The target is a TIGR02678 family protein from Actinomycetes, and the sequence used here may be just one domain of it.

Target sequence: MASRRGPSTVQAEAFDDRLAELVAETALDSDELRFRAMRRSLTRRLLDDPVLYYDDLSDAELGYLTRQRGFLTARITELTGLVAEVRAEGIAMVDPEDHLTDLRMPEQGTYGHVTLLLAEHLAAAGGPVDLDELALRVRELACQHGGFWSKSAREPGMETELVQQAVARLAALGLVSRTPYAVVVRPALARYAVGETVIREPGSAPVPPQRKATS

Starting design, a helical minibinder: RFFDFDRDFDRWFRRLNFNRDSRELWKWFNRRRRKILKRIVRRILRRGKDGDEDAIDKVIEFLKEIFGDDDEERDEDIRSFIRFFLSNFRRDFF

Predicted structure:
């Protein structure tokens, strides 16, 4: 005959303890969950977005980021080697070594030239720019620069594909966003579009936005 | 012998999919989580911290925070994977 403690007595004690624990956990969780959620979201966005724009944040998120920026970015730097670049418009976690960066601004070739010229056009526009306008602009540029572009890029009809490629690259860099009909400029694009008359001195005026320092 | 970090990382990581006990860990590591983990592991190796248990603990804590997963068994599986992976990179291949 097995000795048996009443299971209802043990379960009643465990239930009371579990209930008290749940109530305390719920009360603590209301504030801690909100702050943990903001920290998690901002950390994810610092890692995922080319630029974390302040304008995309709620007032609560911006307040949290302002107070915790050093902690958030230092943890990321320690673990990944990415370096925080704090800008007027937001924060970019940049890779001081290119091989850790997924994308770069194109440097050469017809694709690179088109992308930079469209970036200049977009920066000068002052507002959203229709995709058809960009296609027309590429057609104009093909006439102006045709000797330097590949033959296929100068073919009639290729302007749409070149626009799609350039806009996709600019969007991947966080410099524009795209709607079905237009391209919307993001603030970081201005760093690429400002013609450089920059006097470079150690510890002086900032240079145009750049993912990589040359050192 | 020639070491290719990206190929070797991906090859070792894919072995989790073929091991019944590790298949849930493979599913947990989606493409985004694998990319982040890869950057972290590469940095640990470059800094010579592959035997530093405090550094590994910080990695586990960071991954829990950005992915919101408090599964203690999965944390130990991640730790074991990181330790195993780092050990294989530290030694010459056979």
């Amino acid at each position: 005959m097995a000795s048996r403690r009443g299971p209802s007595t043990v379960q009643a004690e465990a239930f009371d303890d579990r209930l008290a624990e749940l109530v305390a956990e719920t009360a603590l969780d209301s504030d801690e969950l909100r702050f943990r959620a903001m920290r998690r979201s901002l950390t994810r966005r610092l890692l995922d977005d080319p630029v974390l724009y302040y304008d995309d944040l709620s007032d609560a998120e911006l307040g949290y980021l302002t107070r915790q920026r050093g902690f958030l970015t230092a943890r990321i730097t320690e673990l990944t080697g990415l370096v925080a670049e704090v800008r007027a418009e937001g924060i970019a976690m940049v890779d001081p070594e290119d091989h850790l960066t997924d994308l770069r601004m194109p440097e050469q070739g017809t694709y690179g030239h088109v992308t930079l010229l469209l970036a200049e056009h977009l920066a000068a526009a002052g507002g959203p720019v229709d995709l058809d306008e960009l296609a027309l602009r590429v057609r104009e540029l093909a006439c102006q620069h045709g000797g330097f572009w590949s033959k296929s890029a100068r073919e009639p009809g290729m302007e749409t594909e070149l626009v799609q490629q350039a806009v996709a690259r600019l969007a991947a860099l966080g410099l524009v966003s795209r709607t079905p009909y237009a391209v919307v400029v993001r603030p970081a694009l201005a760093r690429y579009a400002v013609g450089e008359t920059v006097i470079r001195e150690p510890g002086s005026a900032p240079v145009p936005p750049q993912r990589k320092a040359t050192s | 012998r020639f070491f290719d970090f990206d190929r070797d990382f991906d090859r070792w990581f894919r072995r989790l999919n073929f091991n019944r006990d590790s298949r849930e860990l493979w599913k947990w590591f989606n493409r985004r989580r694998r990319k982040i983990l890869k950057r972290i592991v590469r940095r640990i190796l470059r800094r010579g911290k592959d035997g530093d248990e405090d550094a590994i603990d910080k990695v586990i804590e960071f991954l829990k925070e950005i992915f919101g997963d408090d599964d203690e068994e999965r944390d130990e599986d991640i730790r074991s994977f990181i330790r195993f992976f780092l050990s294989n990179f530290r030694r010459d291949f056979f």

The site spans a helical, arginine-rich stretch of the target from R39 to D48, another helix from R75 to T80, and nearby loop residues out to L100. All structures and outcomes here are model predictions, untested by experiment.

Problem: What happens when the binder swaps R to F at position 39 and E to W at position 65? Its R39 grazes target L79, L82 and L100, while E65 forms salt bridges with target R39 and R75.

Solution: The variant scores far below the starting design and is dropped. The model cannot place it with confidence. Losing an acid between arginines is a plausible cause, though the swaps arrive together.

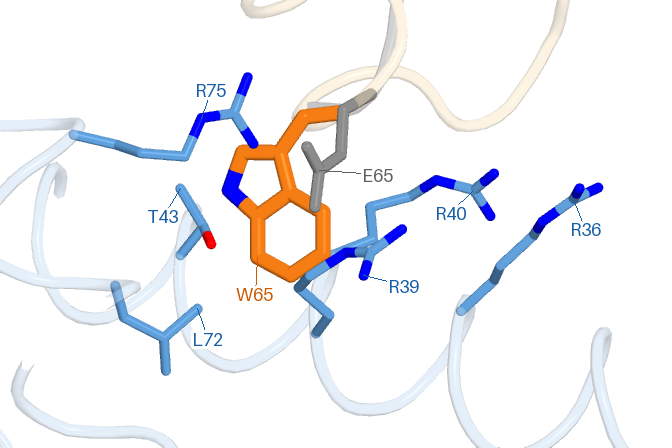
E to W at position 65, overlaid on the earlier pose near target R39, R40 and R75, with the old side chain gray, the new one orange and target residues blue. Dashes in these pictures mark polar contacts in a single prediction; a bond that most other predictions lack is treated as absent in the text.

Problem: What about R to K at position 32 with E to D at position 65? Binder R32 only brushes target D48, and E65 pairs with target R39 and R75.

Solution: Predicted binding is stronger, and both swaps stay. K32 rests against D48, while D65 keeps its salt bridges and now also packs against R75. The shorter side chains may fit more snugly while preserving their charges.

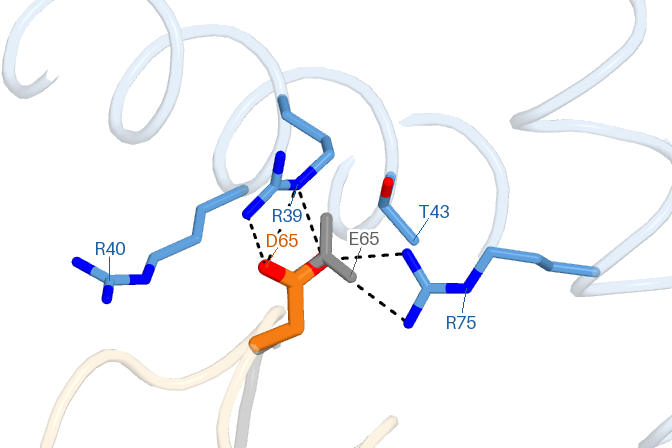
E to D at position 65, with target R39, R40 and R75.

Problem: How does D to F at position 65 fare? Binder D65 bridges target R39 and R75, with a backbone hydrogen bond to R40.

Solution: The variant is far less likely to bind, by the model, so D65 remains. No reliable pose emerges. This lone swap suggests that the arginines need a negative partner, which an aromatic ring cannot supply.

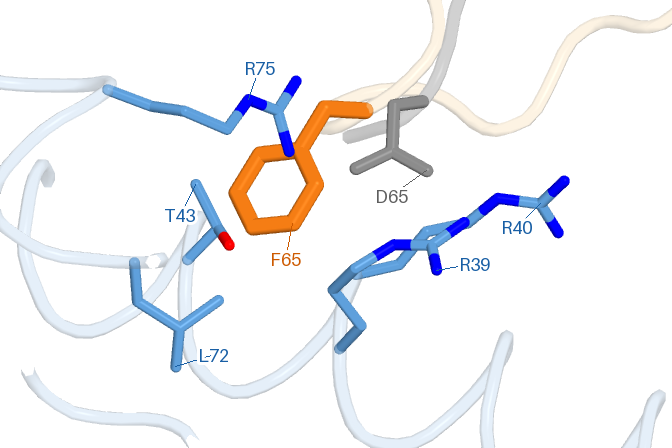
D to F at position 65, overlaid on the earlier pose near target R39, R40 and R75.

Problem: What comes of R to E at position 43 and G to N at position 68? Binder R43 hydrogen-bonds to the backbone of target E78 and lies against T80 and G81; G68 skims target R40.

Solution: The pair is predicted to stabilize the complex and is carried forward. E43 lies along target L79, T80 and G81, N68 leans on R40, and binder K32 gains a salt bridge with D48. Added packing may help, but neither swap can claim the credit alone.

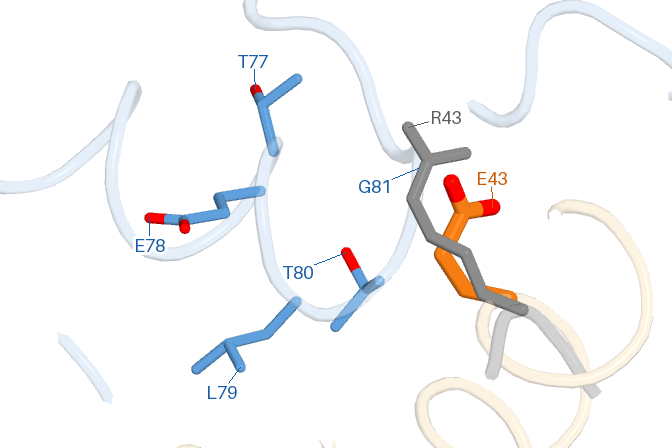
R to E at position 43, with target E78, L79, T80 and G81.

Problem: What if the binder swaps R to Q at position 46 and E to K at position 61? R46 makes slight contact with target E97, as E61 does with target R75.

Solution: Predicted binding is much weaker, and both are discarded. Neither new residue holds a steady contact. Each original sits near an opposite charge, so even these loose pairings may matter.

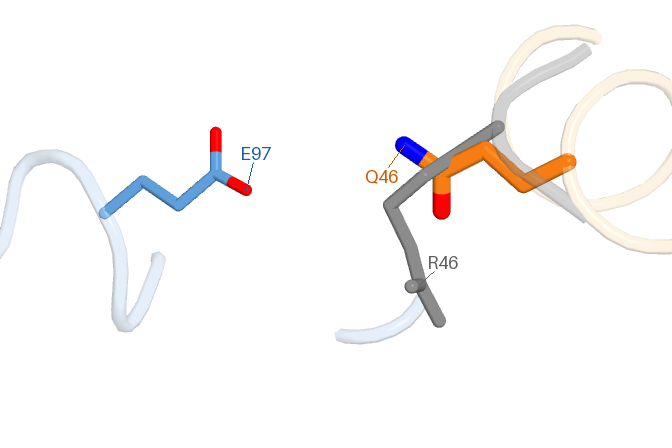
R to Q at position 46, with target E97.

Problem: What follows from E to L at position 43 and V to W at position 59? Binder E43 lies against target L79, T80 and G81, and V59 just reaches L79.

Solution: This variant falls far below the best design so far and is set aside. W59 packs against L79 and L43 against T80, but the pose shifts. Binder K32 loses target D48, and binder R33 ends up near the like-charged target R44. The bulky tryptophan may force the move.

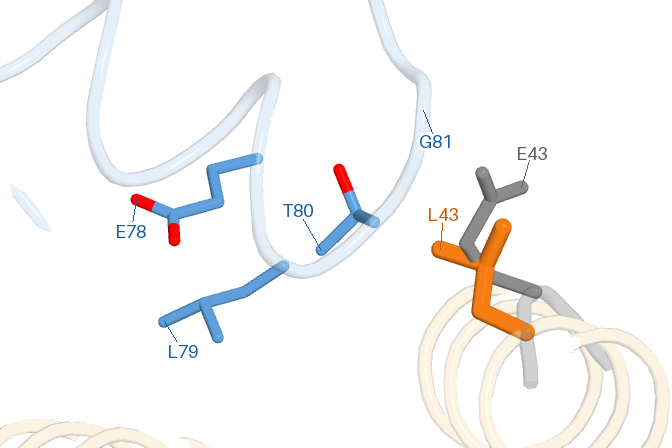
E to L at position 43, with target L79, T80 and G81.

Problem: What does K to Y at position 58 do? Binder K58 forms a salt bridge with target E78.

Solution: Predicted binding is about unchanged, so K58 stays. The tyrosine hydrogen-bonds to E78 and packs against target R75, E78 and L79. The pose shifts, and binder R33 replaces K32 as the partner of target D48. Gains and losses seem to cancel.

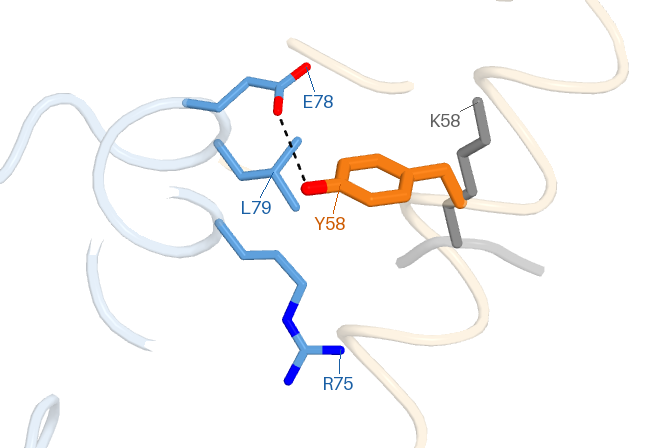
K to Y at position 58, with the old binder overlaid on the new pose beside target R75, E78 and L79.

Problem: How about R to L at position 39? The binder's arginine rests on target T80 and L82.

Solution: The model finds this variant more likely to bind, and it becomes the best design so far. L39 touches the same residues, and binder R42 gains a salt bridge with target E97. Leucine probably suits this largely nonpolar patch because it packs without burying a charge.

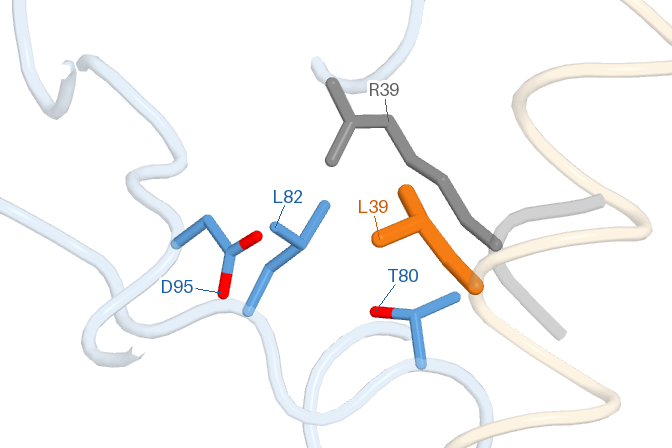
R to L at position 39, with target T80 and L82.

Problem: What is the effect of I to A at position 40? Binder I40 has only glancing contact with target L79 and T80.

Solution: Predicted binding strengthens, and the swap is kept. Alanine touches those residues just as lightly, and binder R42's bridge to target E97 disappears, so the contacts do not explain the gain. A smaller side chain may let the helix settle more easily.

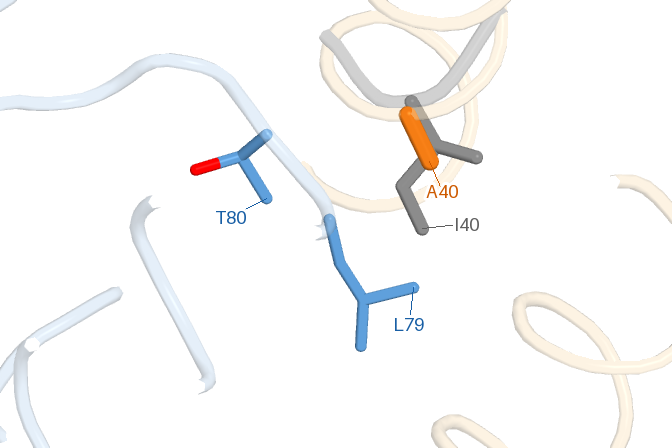
I to A at position 40, with target L79 and T80.

Problem: What happens with R to Q at position 33 and F to L at position 62? Binder R33 has no steady target partner, while F62 nestles among target T43, L47, R75 and L79.

Solution: The variant scores below the best design so far and is dropped. Q33 makes no steady contact either. L62 keeps R75 and L79 but loses T43 and L47, and neighboring binder residues lose contacts too. Leucine may be too small to span both target helices, though its effect is not isolated.

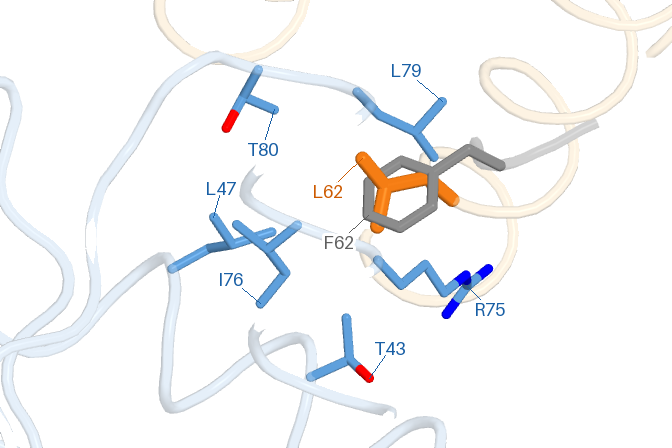
F to L at position 62, with target T43, L47, R75 and L79.

Problem: And K to E at position 35? Binder K35 brushes target L47 and L100.

Solution: The swap is predicted to destabilize the complex greatly, so K35 stays. E35 has no lasting target contact. Repulsion is a possible reason, since K35 pairs with target D102 in the starting design.

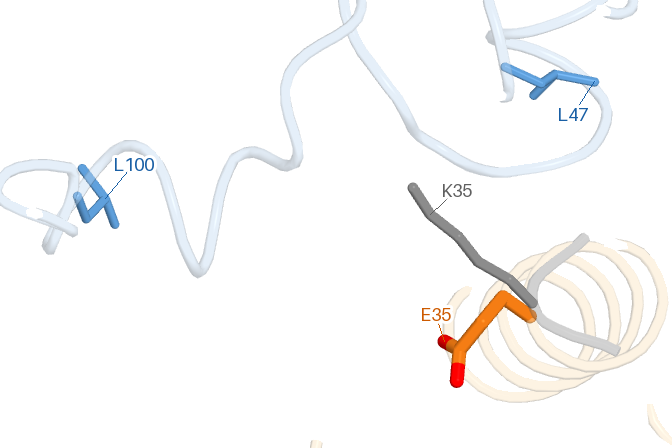
K to E at position 35, with target L47 and L100.

Problem: How do E to Q at position 43 and F to L at position 62 fare together? Binder E43 covers target L79 to G81, and F62 touches target T43, L47, R75 and L79.

Solution: Predicted binding is far weaker, and neither is kept. Q43 retains the packing and adds hydrogen bonds to the backbone of target T77 and E78. However, L62 holds only L79, and binder D65 and I66 lose their backbone hydrogen bonds. The loosened grip around position 62 may outweigh the new bonds.

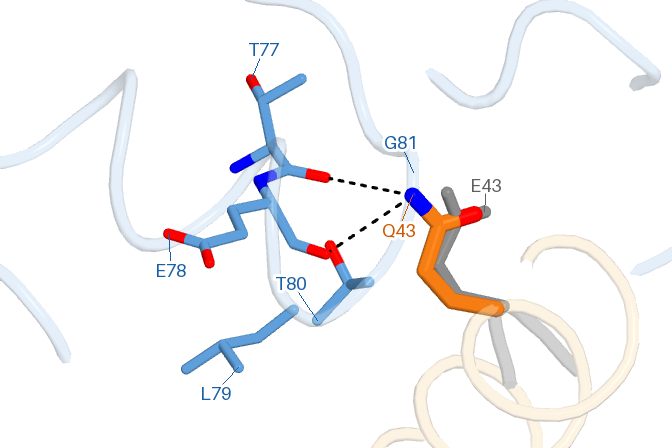
E to Q at position 43, with target T77, E78, L79, T80 and G81.

Problem: What about E to T at position 43 with V to K at position 59? Binder E43 lies along target L79 to G81, while V59 grazes L79.

Solution: By the model, binding is much less likely, and the variant is discarded. Binder T43 reaches only L79, and K59 hydrogen-bonds to the backbone of target E78. Binder F62, F67 and N68 lose packing. Threonine may be too short, or lysine may disturb its helix.

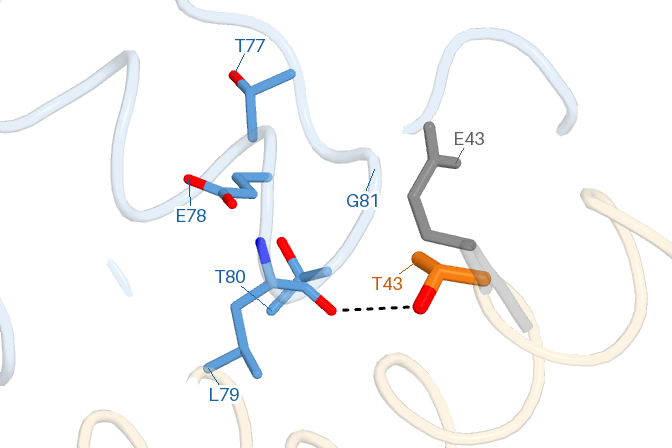
E to T at position 43, with target L79, T80 and G81.

Problem: What does R to Q at position 33 do by itself? Binder R33 has no steady contact with the target.

Solution: The variant scores far below the best design so far, so R33 remains. Glutamine finds no partner either, leaving the drop unexplained by contacts. Because this swap suffices for a large loss, the earlier, smaller loss alongside F to L at position 62 cannot be pinned on the leucine.

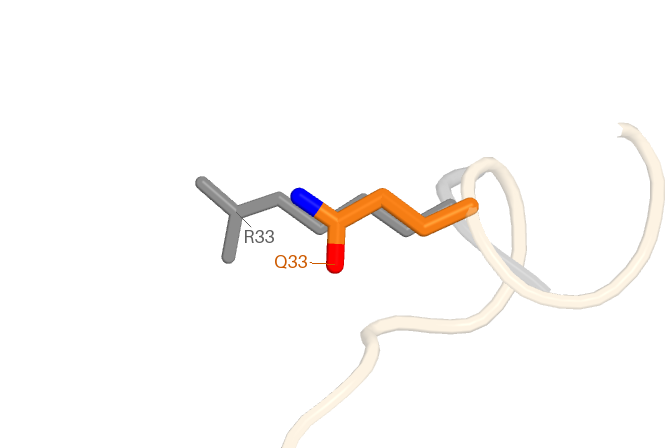
R to Q at position 33, with no target residue close enough to draw.

Problem: What comes of K to M at position 64? Binder K64 makes no lasting target contact.

Solution: Predicted binding weakens sharply, and the swap is dropped. M64 also stays clear of the target. Elsewhere, binder E43 loses target G81 and N68 loses target R40, while other contacts form. These changes offer no clear explanation.

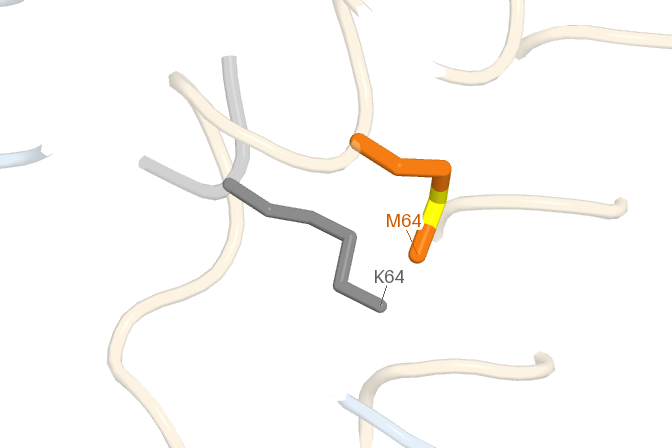
K to M at position 64, with the old binder overlaid on the new pose and no target residue close enough to draw.

Problem: What if the binder swaps D to T at position 69 and F to L at position 85? Neither original residue touches the target steadily.

Solution: The pair is predicted to destabilize the complex and is not kept. T69 skims target R40, L85 has no steady contact, and binder D65 loses its backbone hydrogen bond to R40. Less negative charge near the arginines, or altered packing within the binder, could be responsible.

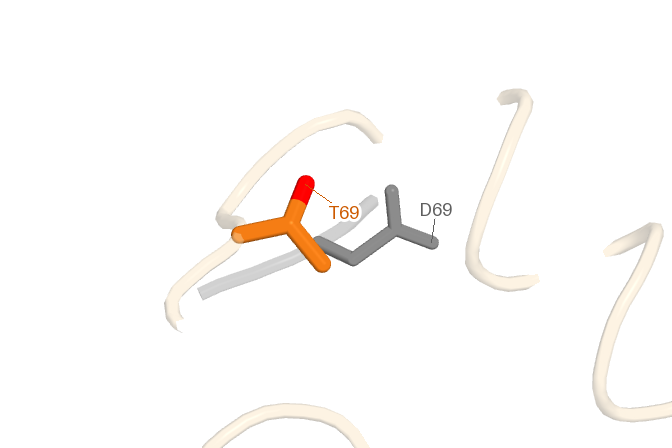
D to T at position 69, with no target residue close enough to draw.

The best design overall is the one reached with I to A at position 40. It carries K32, L39, A40, E43, D65 and N68, scores far above the start, and has a confidently predicted interface.

Final sequence: RFFDFDRDFDRWFRRLNFNRDSRELWKWFNRKRRKILKLAVREILRRGKDGDEDAIDKVIEFLKDIFNDDDEERDEDIRSFIRFFLSNFRRDFF

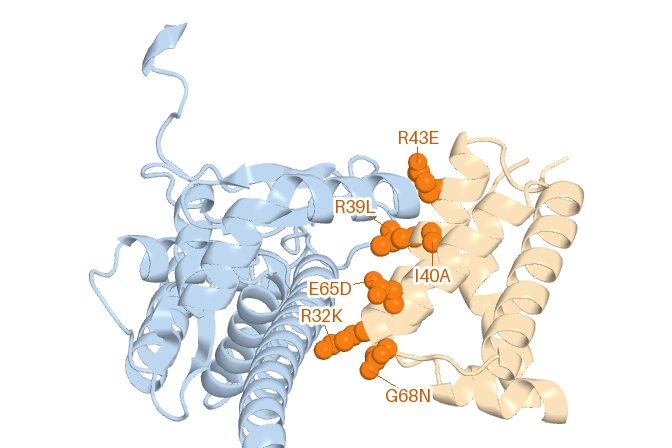
The final complex, with the target pale blue, the binder pale orange and side chains that differ from the start as orange spheres.

For this target, the predictions favor an acid at binder position 65, where aspartate pairs with target R39, R40 and R75. They favor nonpolar packing from binder F62 across both target helices, I36 on L47, I66 on T43, and L39 on T80, L82 and L100, with a small residue at position 40. Around these, binder K32, R42, R46 and K58 meet target D48, D95, E97 and E78, respectively. Binder E43 and N68 add packing in the best model, though neither is tested alone.

The predictions argue against an aromatic at binder position 65 or an acid at 35, and more tentatively against large residues at 59. They also caution against treating binder R33 and K64 as free to change, since replacing either greatly weakens predicted binding despite their lack of steady target contacts.